The target is a fibronectin type III-like domain-containing protein.

Target sequence: MYYKEGIFVGYRYYDTKNVEPLFPFGHGLSYTEFKYSNLKINPEKVKLGGTIKVNLEIENIGKYEGKEVIQLYIRDVESSLERPFKELKEFKKINLKPGEKKNVQFELKQDALSFYDPSQNGWVAEPGEFEILIGSSSEDIRLKGQFALVR

Starting minibinder: DEEEKKRKALKFRNILIIEFYKSKNPDFKEFFERALKRFKKEFKIDEKNEKIKELIKSLYQILEIYLSKSSKVTYENFSDFKSKLVIIFADFLD

The predicted pose of the binder on its target:
Amino acid sequence: MYYKEGIFVGYRYYDTKNVEPLFPFGHGLSYTEFKYSNLKINPEKVKLGGTIKVNLEIENIGKYEGKEVIQLYIRDVESSLERPFKELKEFKKINLKPGEKKNVQFELKQDALSFYDPSQNGWVAEPGEFEILIGSSSEDIRLKGQFALVR
Amino acid sequence: DEEEKKRKALKFRNILIIEFYKSKNPDFKEFFERALKRFKKEFKIDEKNEKIKELIKSLYQILEIYLSKSSKVTYENFSDFKSKLVIIFADFLD
Repeated sequence: MYYKEGIFVGYRYYDTKNVEPLFPFGHGLSYTEFKYSNLKINPEKVKLGGTIKVNLEIENIGKYEGKEVIQLYIRDVESSLERPFKELKEFKKINLKPGEKKNVQFELKQDALSFYDPSQNGWVAEPGEFEILIGSSSEDIRLKGQFALVR
Repeated sequence: DEEEKKRKALKFRNILIIEFYKSKNPDFKEFFERALKRFKKEFKIDEKNEKIKELIKSLYQILEIYLSKSSKVTYENFSDFKSKLVIIFADFLD
């Protein structure tokens, strides 16, 4: 019995290894690991035009000094979109020695609470529930919290 | 400095969003190139600067990844594409 010797002439896979890009700086390979903890969001209910302060701790739990680009996304929880649409609103680059722990603060003002609405051709901030997502990339979310934008 | 550079990178993100919505079902290249052209004009980018040339090359490399892996722009991959571009942009201005 002879099974096809794996001549897959009809298969034209694009080998993703051949499309390896230059990794962006800030997404580079780190020889260390970072722990995100103690997310605090104040206030939990903010009025239109108000400001939100976001605090967290970052610790280098590895053996080597390294840099981390901490990214803050905001997502509309009640979005009618096919999938939740998160948007990068803030980021901060830090350097930590082994075992070092730092507090990181973000301040979110009116523009960070606004999202583009193509039907209005403009940026809008509408009352509702929102999620704060913090991570090392859009695909590596480490902390989640919520706030409400109220009238 | 650092805050101004971050603000420029987030401004580029905003331009990407606006240009994406200017046409129905744009592909990644269409809105990316419109946004880059608009950004260069608004910020009077010196394209002869070697660091700027490297930045633009890096942005196009990211574009090529998304063109090779995705047949359609979705809200998820659009968000991912934008965030990767913004981080590269800010990092080069660093």

Every structure and change in binding described here is predicted, not measured.

## Design 1

Would K6S+Q61K+Y75P loosen the starting binder's grip?

Prediction: No, its grip stays about the same. S6 gives up lysine's salt bridge to target E90 and hydrogen bond to the target F91 backbone, and K61 leaves target L22. P75 trades target L81 for F85, while binder A9 and I17 gain packing, which may compensate. The starting binder remains the current lead.

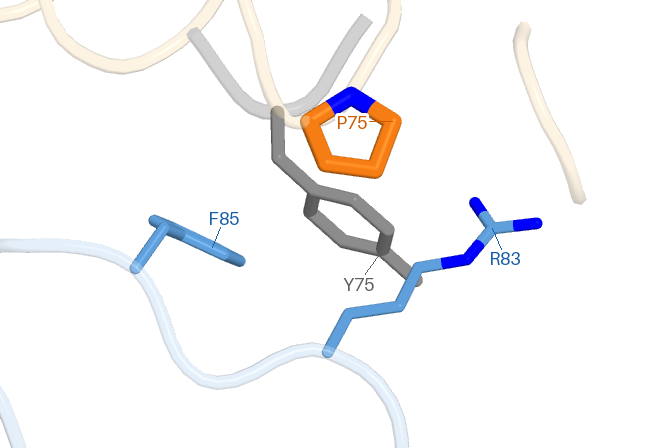
Y75P near target R83 and F85, with the old side chain gray, the new orange and target residues blue. Dashes in these pictures mark polar contacts in a single prediction; the text follows the consensus of the predictions, so the two can differ.

## Design 2

What happens to binding with L10V+Q61F+F78I+D91V?

Prediction: Binding drops sharply. The shorter V10 no longer reaches target F91, V91 cannot keep the salt bridge to target K93, and binder R13 loses its bridge to target E87. F61 spreads over target Y13, L22 and F23, apparently too little compensation.

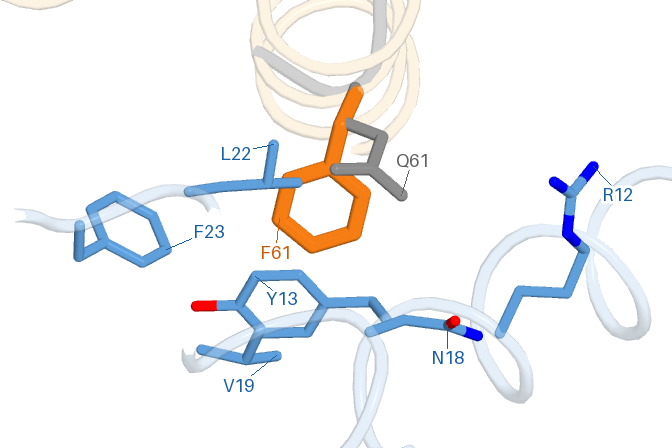
Q61F beside target Y13, L22 and F23.

## Design 3

What is the expected effect of Y75D+S83H+I87V+A90S?

Prediction: It should diminish binding. D75 loses target L81, although H83 adds a hydrogen bond to the target L88 backbone and V87 and S90 keep their partners. The cost may lie partly in a shifted pose, which breaks contacts made by binder R13, S79 and V86.

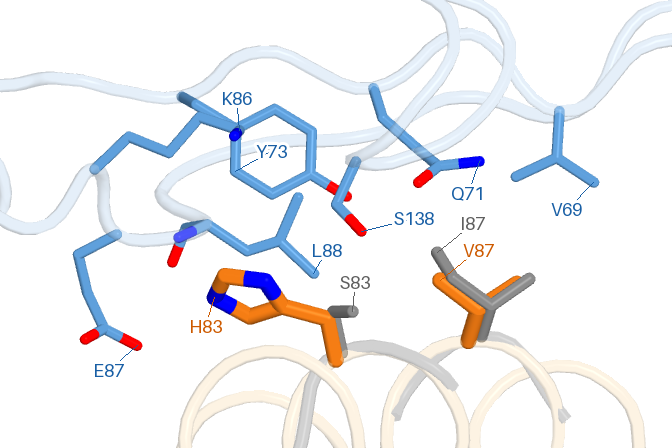
S83H+I87V near target Q71, Y73 and L88.

## Design 4

If the I18E+S58E+S83A variant were made, would it lose grip?

Prediction: No, its grip would tighten. In helix 1, E18 still rests against target Y116 and adds a hydrogen bond to target W123, a plausible source of the gain. In helix 4, the small, nonpolar A83 keeps target Y73 and L88, while E58 makes no lasting contact. All three swaps carry forward into the current lead.

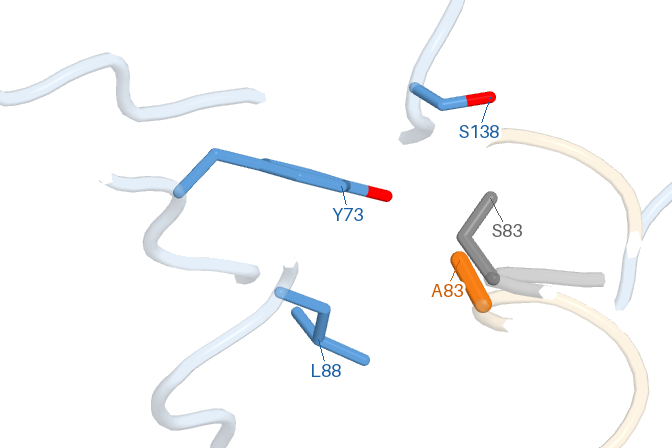
S83A beside target Y73, L88 and S138.

## Design 5

Suppose K6H+Y21V+I62Y+A90M is introduced. How does binding respond?

Prediction: Binding falls steeply. H6 replaces the salt bridge to target E90 with a hydrogen bond, and V21 offers target Y116 and P118 a smaller surface than tyrosine's ring. M90 stays on target F91, and Y62 only grazes the target. Binder K82 also loses its bridge to target E87, so several losses may add up.

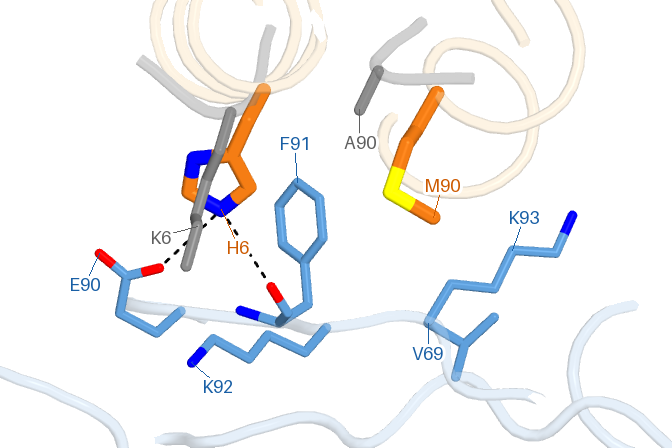
K6H+A90M near target E90 and F91.

## Design 6

How is I62Y+F78M+S79D+K82Y expected to affect binding?

Prediction: Binding should weaken. D79 trades a backbone hydrogen bond for a salt bridge with target K86. Y82 gains packing and a hydrogen bond at target L88 but surrenders the bridge to target E87, which may matter more. Binder positions 62 and 78 contribute little contact before or after.

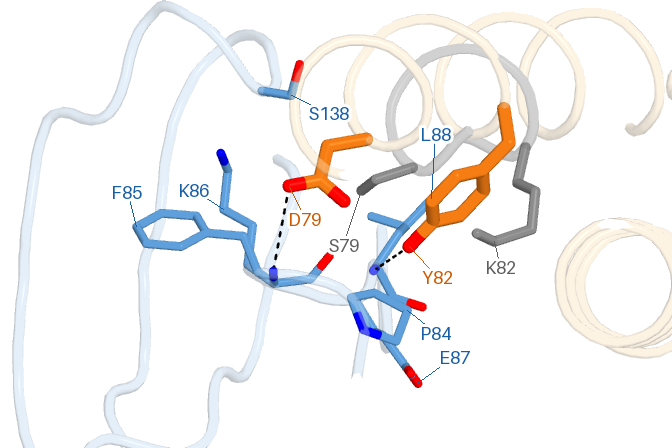
S79D+K82Y beside target K86, E87 and L88.

## Design 7

Would the binder lose grip with Y21M+Q61N+F78W?

Prediction: Yes, its grip would loosen greatly. M21 still meets target Y116 and P118, and neither N61 nor W78 holds the target. The contacts explain little, though a flexible methionine may cover that patch less well than a flat ring.

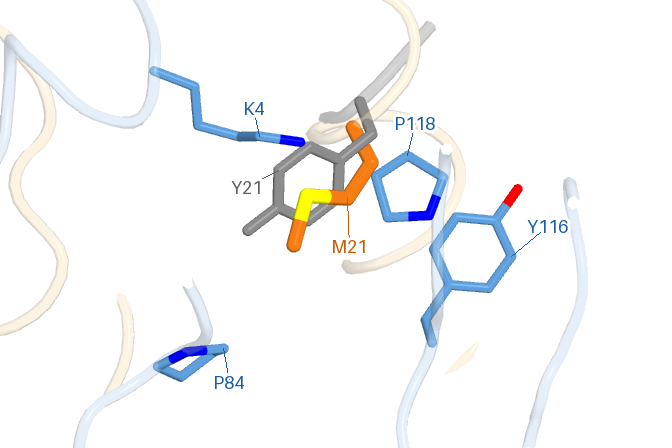
Y21M near target Y116 and P118.

## Design 8

What does R13Y+I17M+K84F+A90L do to binding?

Prediction: Binding decreases drastically. In the current lead, these positions touch target L88, Y116 and W123, P24, and F91, respectively. The variant cannot be placed reliably, so its contacts offer no explanation.

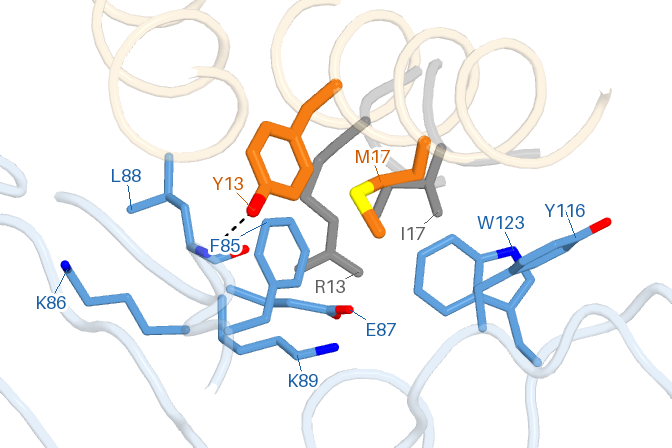
R13Y+I17M with target L88, Y116 and W123.

## Design 9

What effect should R13H+Y21M+V86Y have?

Prediction: It should greatly diminish binding. H13 touches target L88 but loses arginine's hydrogen bond to its backbone. M21 and Y86 keep their partners, yet binder I17 leaves target Y116 and binder K82 loses its bridge to target E87. The missing ring at 21 or extra bulk at 86 may disturb the fit.

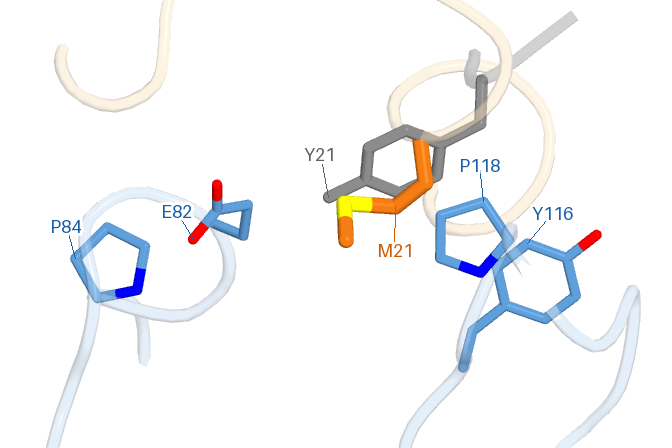
Y21M beside target P84, Y116 and P118.

## Design 10

Would Q61F+I87Q+A90M+D91L cost the binder its grip?

Prediction: Yes, much of it. Polar Q87 hydrogen-bonds to target Q71 but abandons the nonpolar target residues V69 and L88, a likely cost. L91 loses the salt bridge to target K93, although binder D94 picks it up. F61 reaches target V9, and M90 keeps target F91.

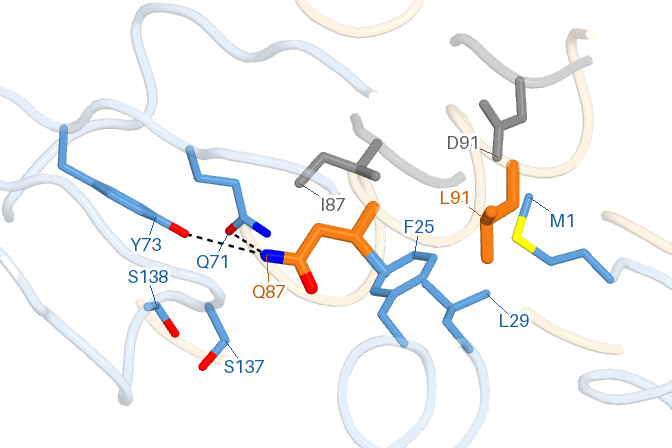
I87Q+D91L near target F25 and Q71.

## Design 11

If A9L+R13L+S79A+D80Q goes in, what happens to binding?

Prediction: Binding increases. L13 removes a positive charge near target K89, and Q80 replaces a negative charge near target E139 with a hydrogen bond to it. L9 has no steady partner, but binder E18, F89 and A90 gain packing on target W123, F91 and V69, respectively. Less repulsion and better packing may outweigh the hydrogen bonds lost to target L88, K86 and S138. This becomes the current lead.

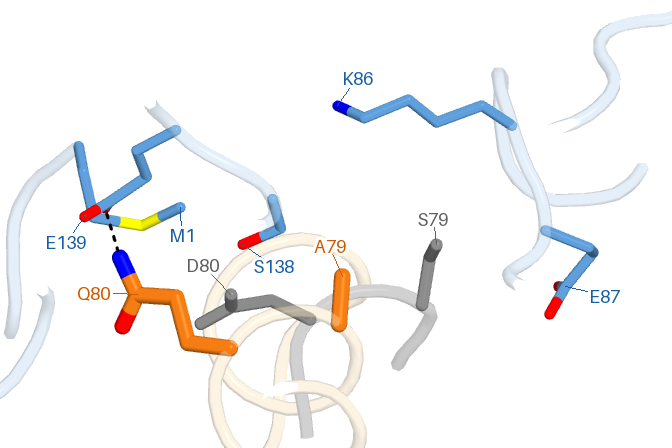
S79A+D80Q beside target K86, S138 and E139.

## Design 12

What change in binding is expected from K48N+I65K+Q80D?

Prediction: Essentially none. N48 stays out of contact, K65 brushes target E20 and L22, and D80 loses the hydrogen bond to target E139. That bond therefore seems dispensable, and Q80 alone probably does not explain the previous gain. The current lead stands.

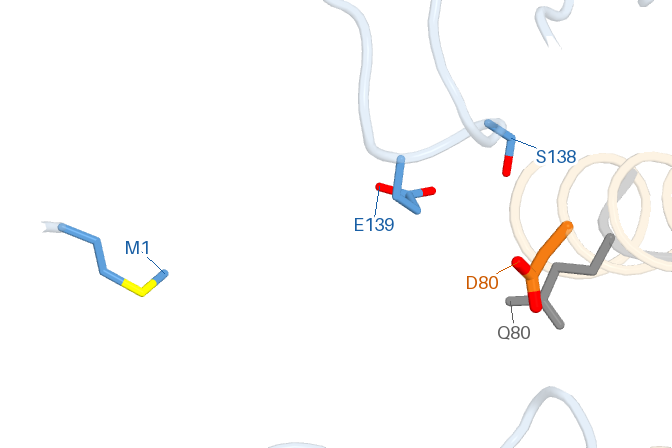
Q80D near target S138 and E139.

## Design 13

Would an E18F+K69V+E76W+A83S variant hold the target less tightly?

Prediction: Yes, far less tightly. No trustworthy pose emerges, so the cause is uncertain. Phenylalanine cannot reproduce binder E18's hydrogen bond to target W123, while the other three positions have little or no contact in the current lead.

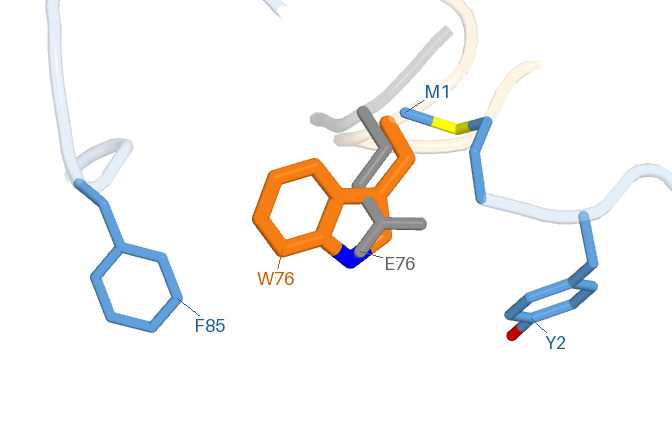
E76W laid onto the current lead's pose, near target M1, Y2 and F85.

## Design 14

How does binding change with E18I+S71K+Q80D+A83D?

Prediction: It decreases sharply. I18 keeps target Y116 but loses target W123, D80 leaves target E139, and K71 makes no contact. D83 hydrogen-bonds to target Y73 and S138, but its charge may be poorly tolerated there. Salt bridges to target E87 and K67 also disappear.

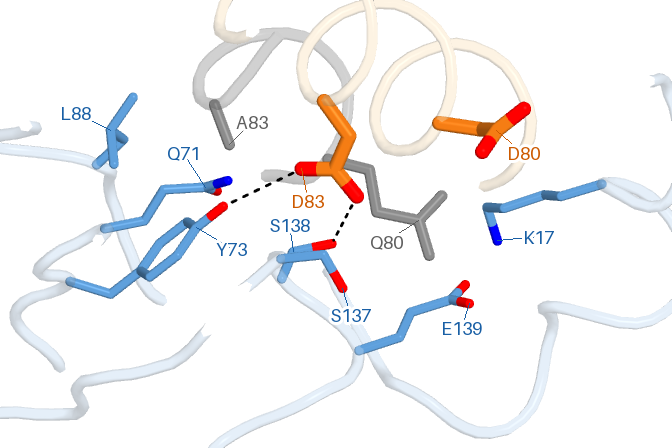
Q80D+A83D beside target Y73, S138 and E139.

## Design 15

Briefly, what should I17A+E18R+K84Q do?

Prediction: It should weaken binding substantially. The small A17 loses target Y116 and W123, while R18 leaves target W123 and pairs with target E87. Q84 finds target Y14. The binder adopts a different pose, suggesting that its I17 and E18 help set its orientation.

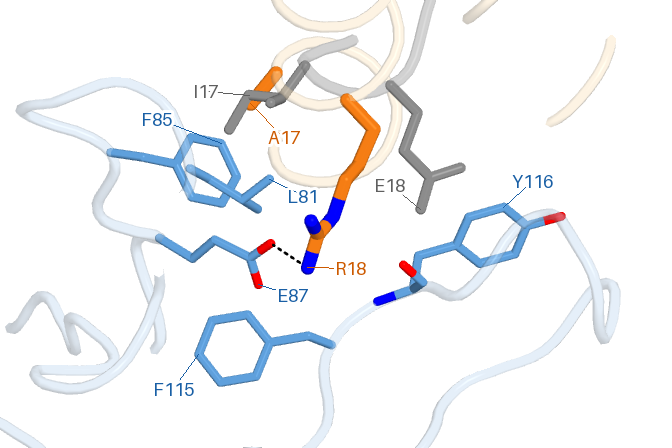
I17A+E18R near target F85, E87 and Y116.

## Design 16

Would N14D+S71K+Q80D+V86I weaken the grip?

Prediction: Yes, the grip would loosen. D14 keeps target W123, I86 adds target Q71 to its partners, and K71 stays clear. D80 loses target E139, but design 12 tolerates that, so the contacts leave this result unexplained.

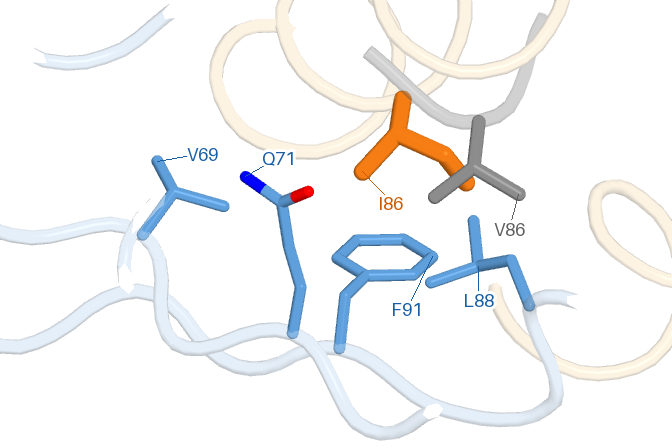
V86I beside target Q71, L88 and F91.

## Design 17

Suppose the swaps are E18Q+A83E+F89I. What happens to binding?

Prediction: Binding falls greatly. The swaps alter the residues facing target W123 and F91 and put a larger, charged side chain near target Y73. Any could contribute, but there is no dependable pose to inspect.

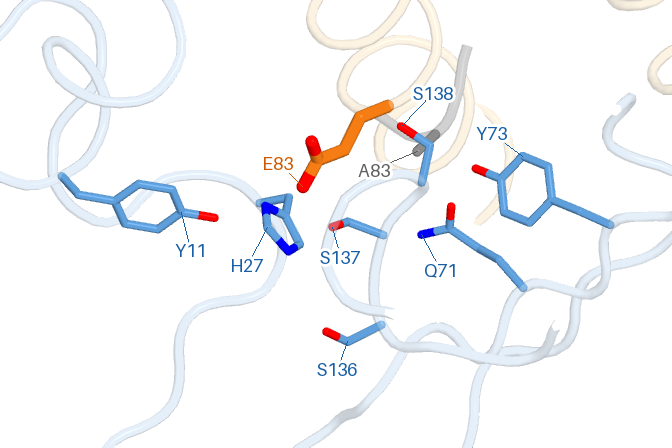
A83E with target Q71, Y73 and S138.

## Design 18

What is the expected result of E18I+L67Q+F89P+A90L?

Prediction: Binding should be much weaker. I18 keeps its packing but loses the hydrogen bond to target W123. P89 leaves target F91 and, lacking a backbone NH, may distort helix 4. L90 loses target K93, Q67 stays out of contact, and binder K82 loses its bridge to target E87.

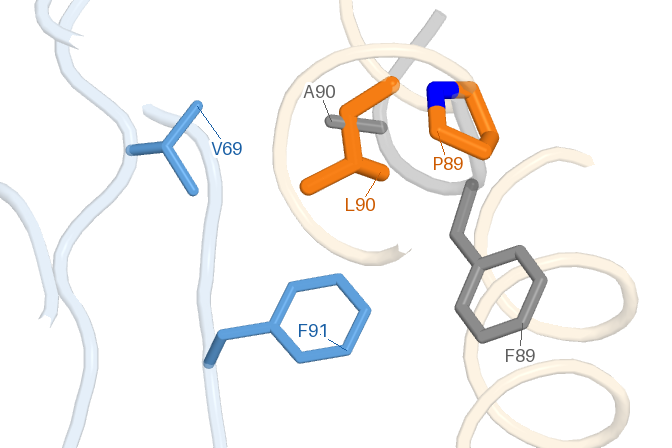
F89P+A90L near target V69 and F91.

## What the predictions favor

The best design overall is design 11, which carries A9L+R13L+I18E+S58E+S79A+D80Q+S83A and is predicted to bind better than the start.

Final sequence: DEEEKKRKLLKFLNILIEEFYKSKNPDFKEFFERALKRFKKEFKIDEKNEKIKELIKELYQILEIYLSKSSKVTYENFAQFKAKLVIIFADFLD

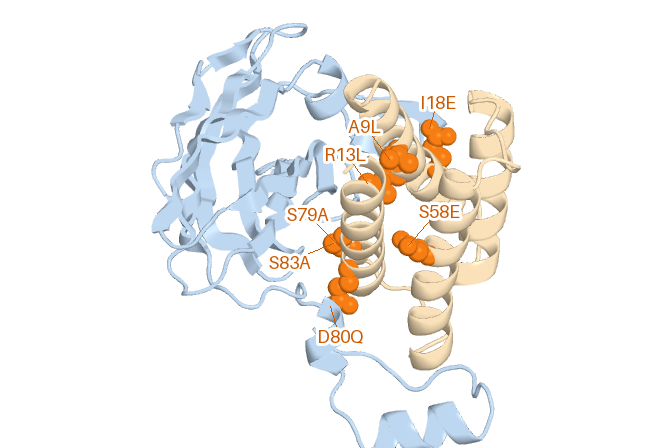
The final complex, with the target pale blue, the binder pale orange and side chains that differ from the start as orange spheres.

On binder helix 1, the predictions favor nonpolar I17, hydrogen-bonding E18 and aromatic Y21 against the target's Y116, P118 and W123 patch. A second nonpolar cluster, binder L10, V86, I87, F89, A90 and L93, covers target V69, L88 and F91. Complementary charges surround these patches: binder K6 and R7 with target E90, binder K82 with target E87, binder D91 with target K93, and binder D94 with target K67 and K93.

The predictions also favor alanine at binder positions 83 and 90, and possibly leucine at 13. Designs fare worse when they replace binder E18 or Y21, put bulk or charge at 83, enlarge 90, place proline at 89 or lose the K82 salt bridge. Because every design combines swaps, these preferences for individual positions remain inferences.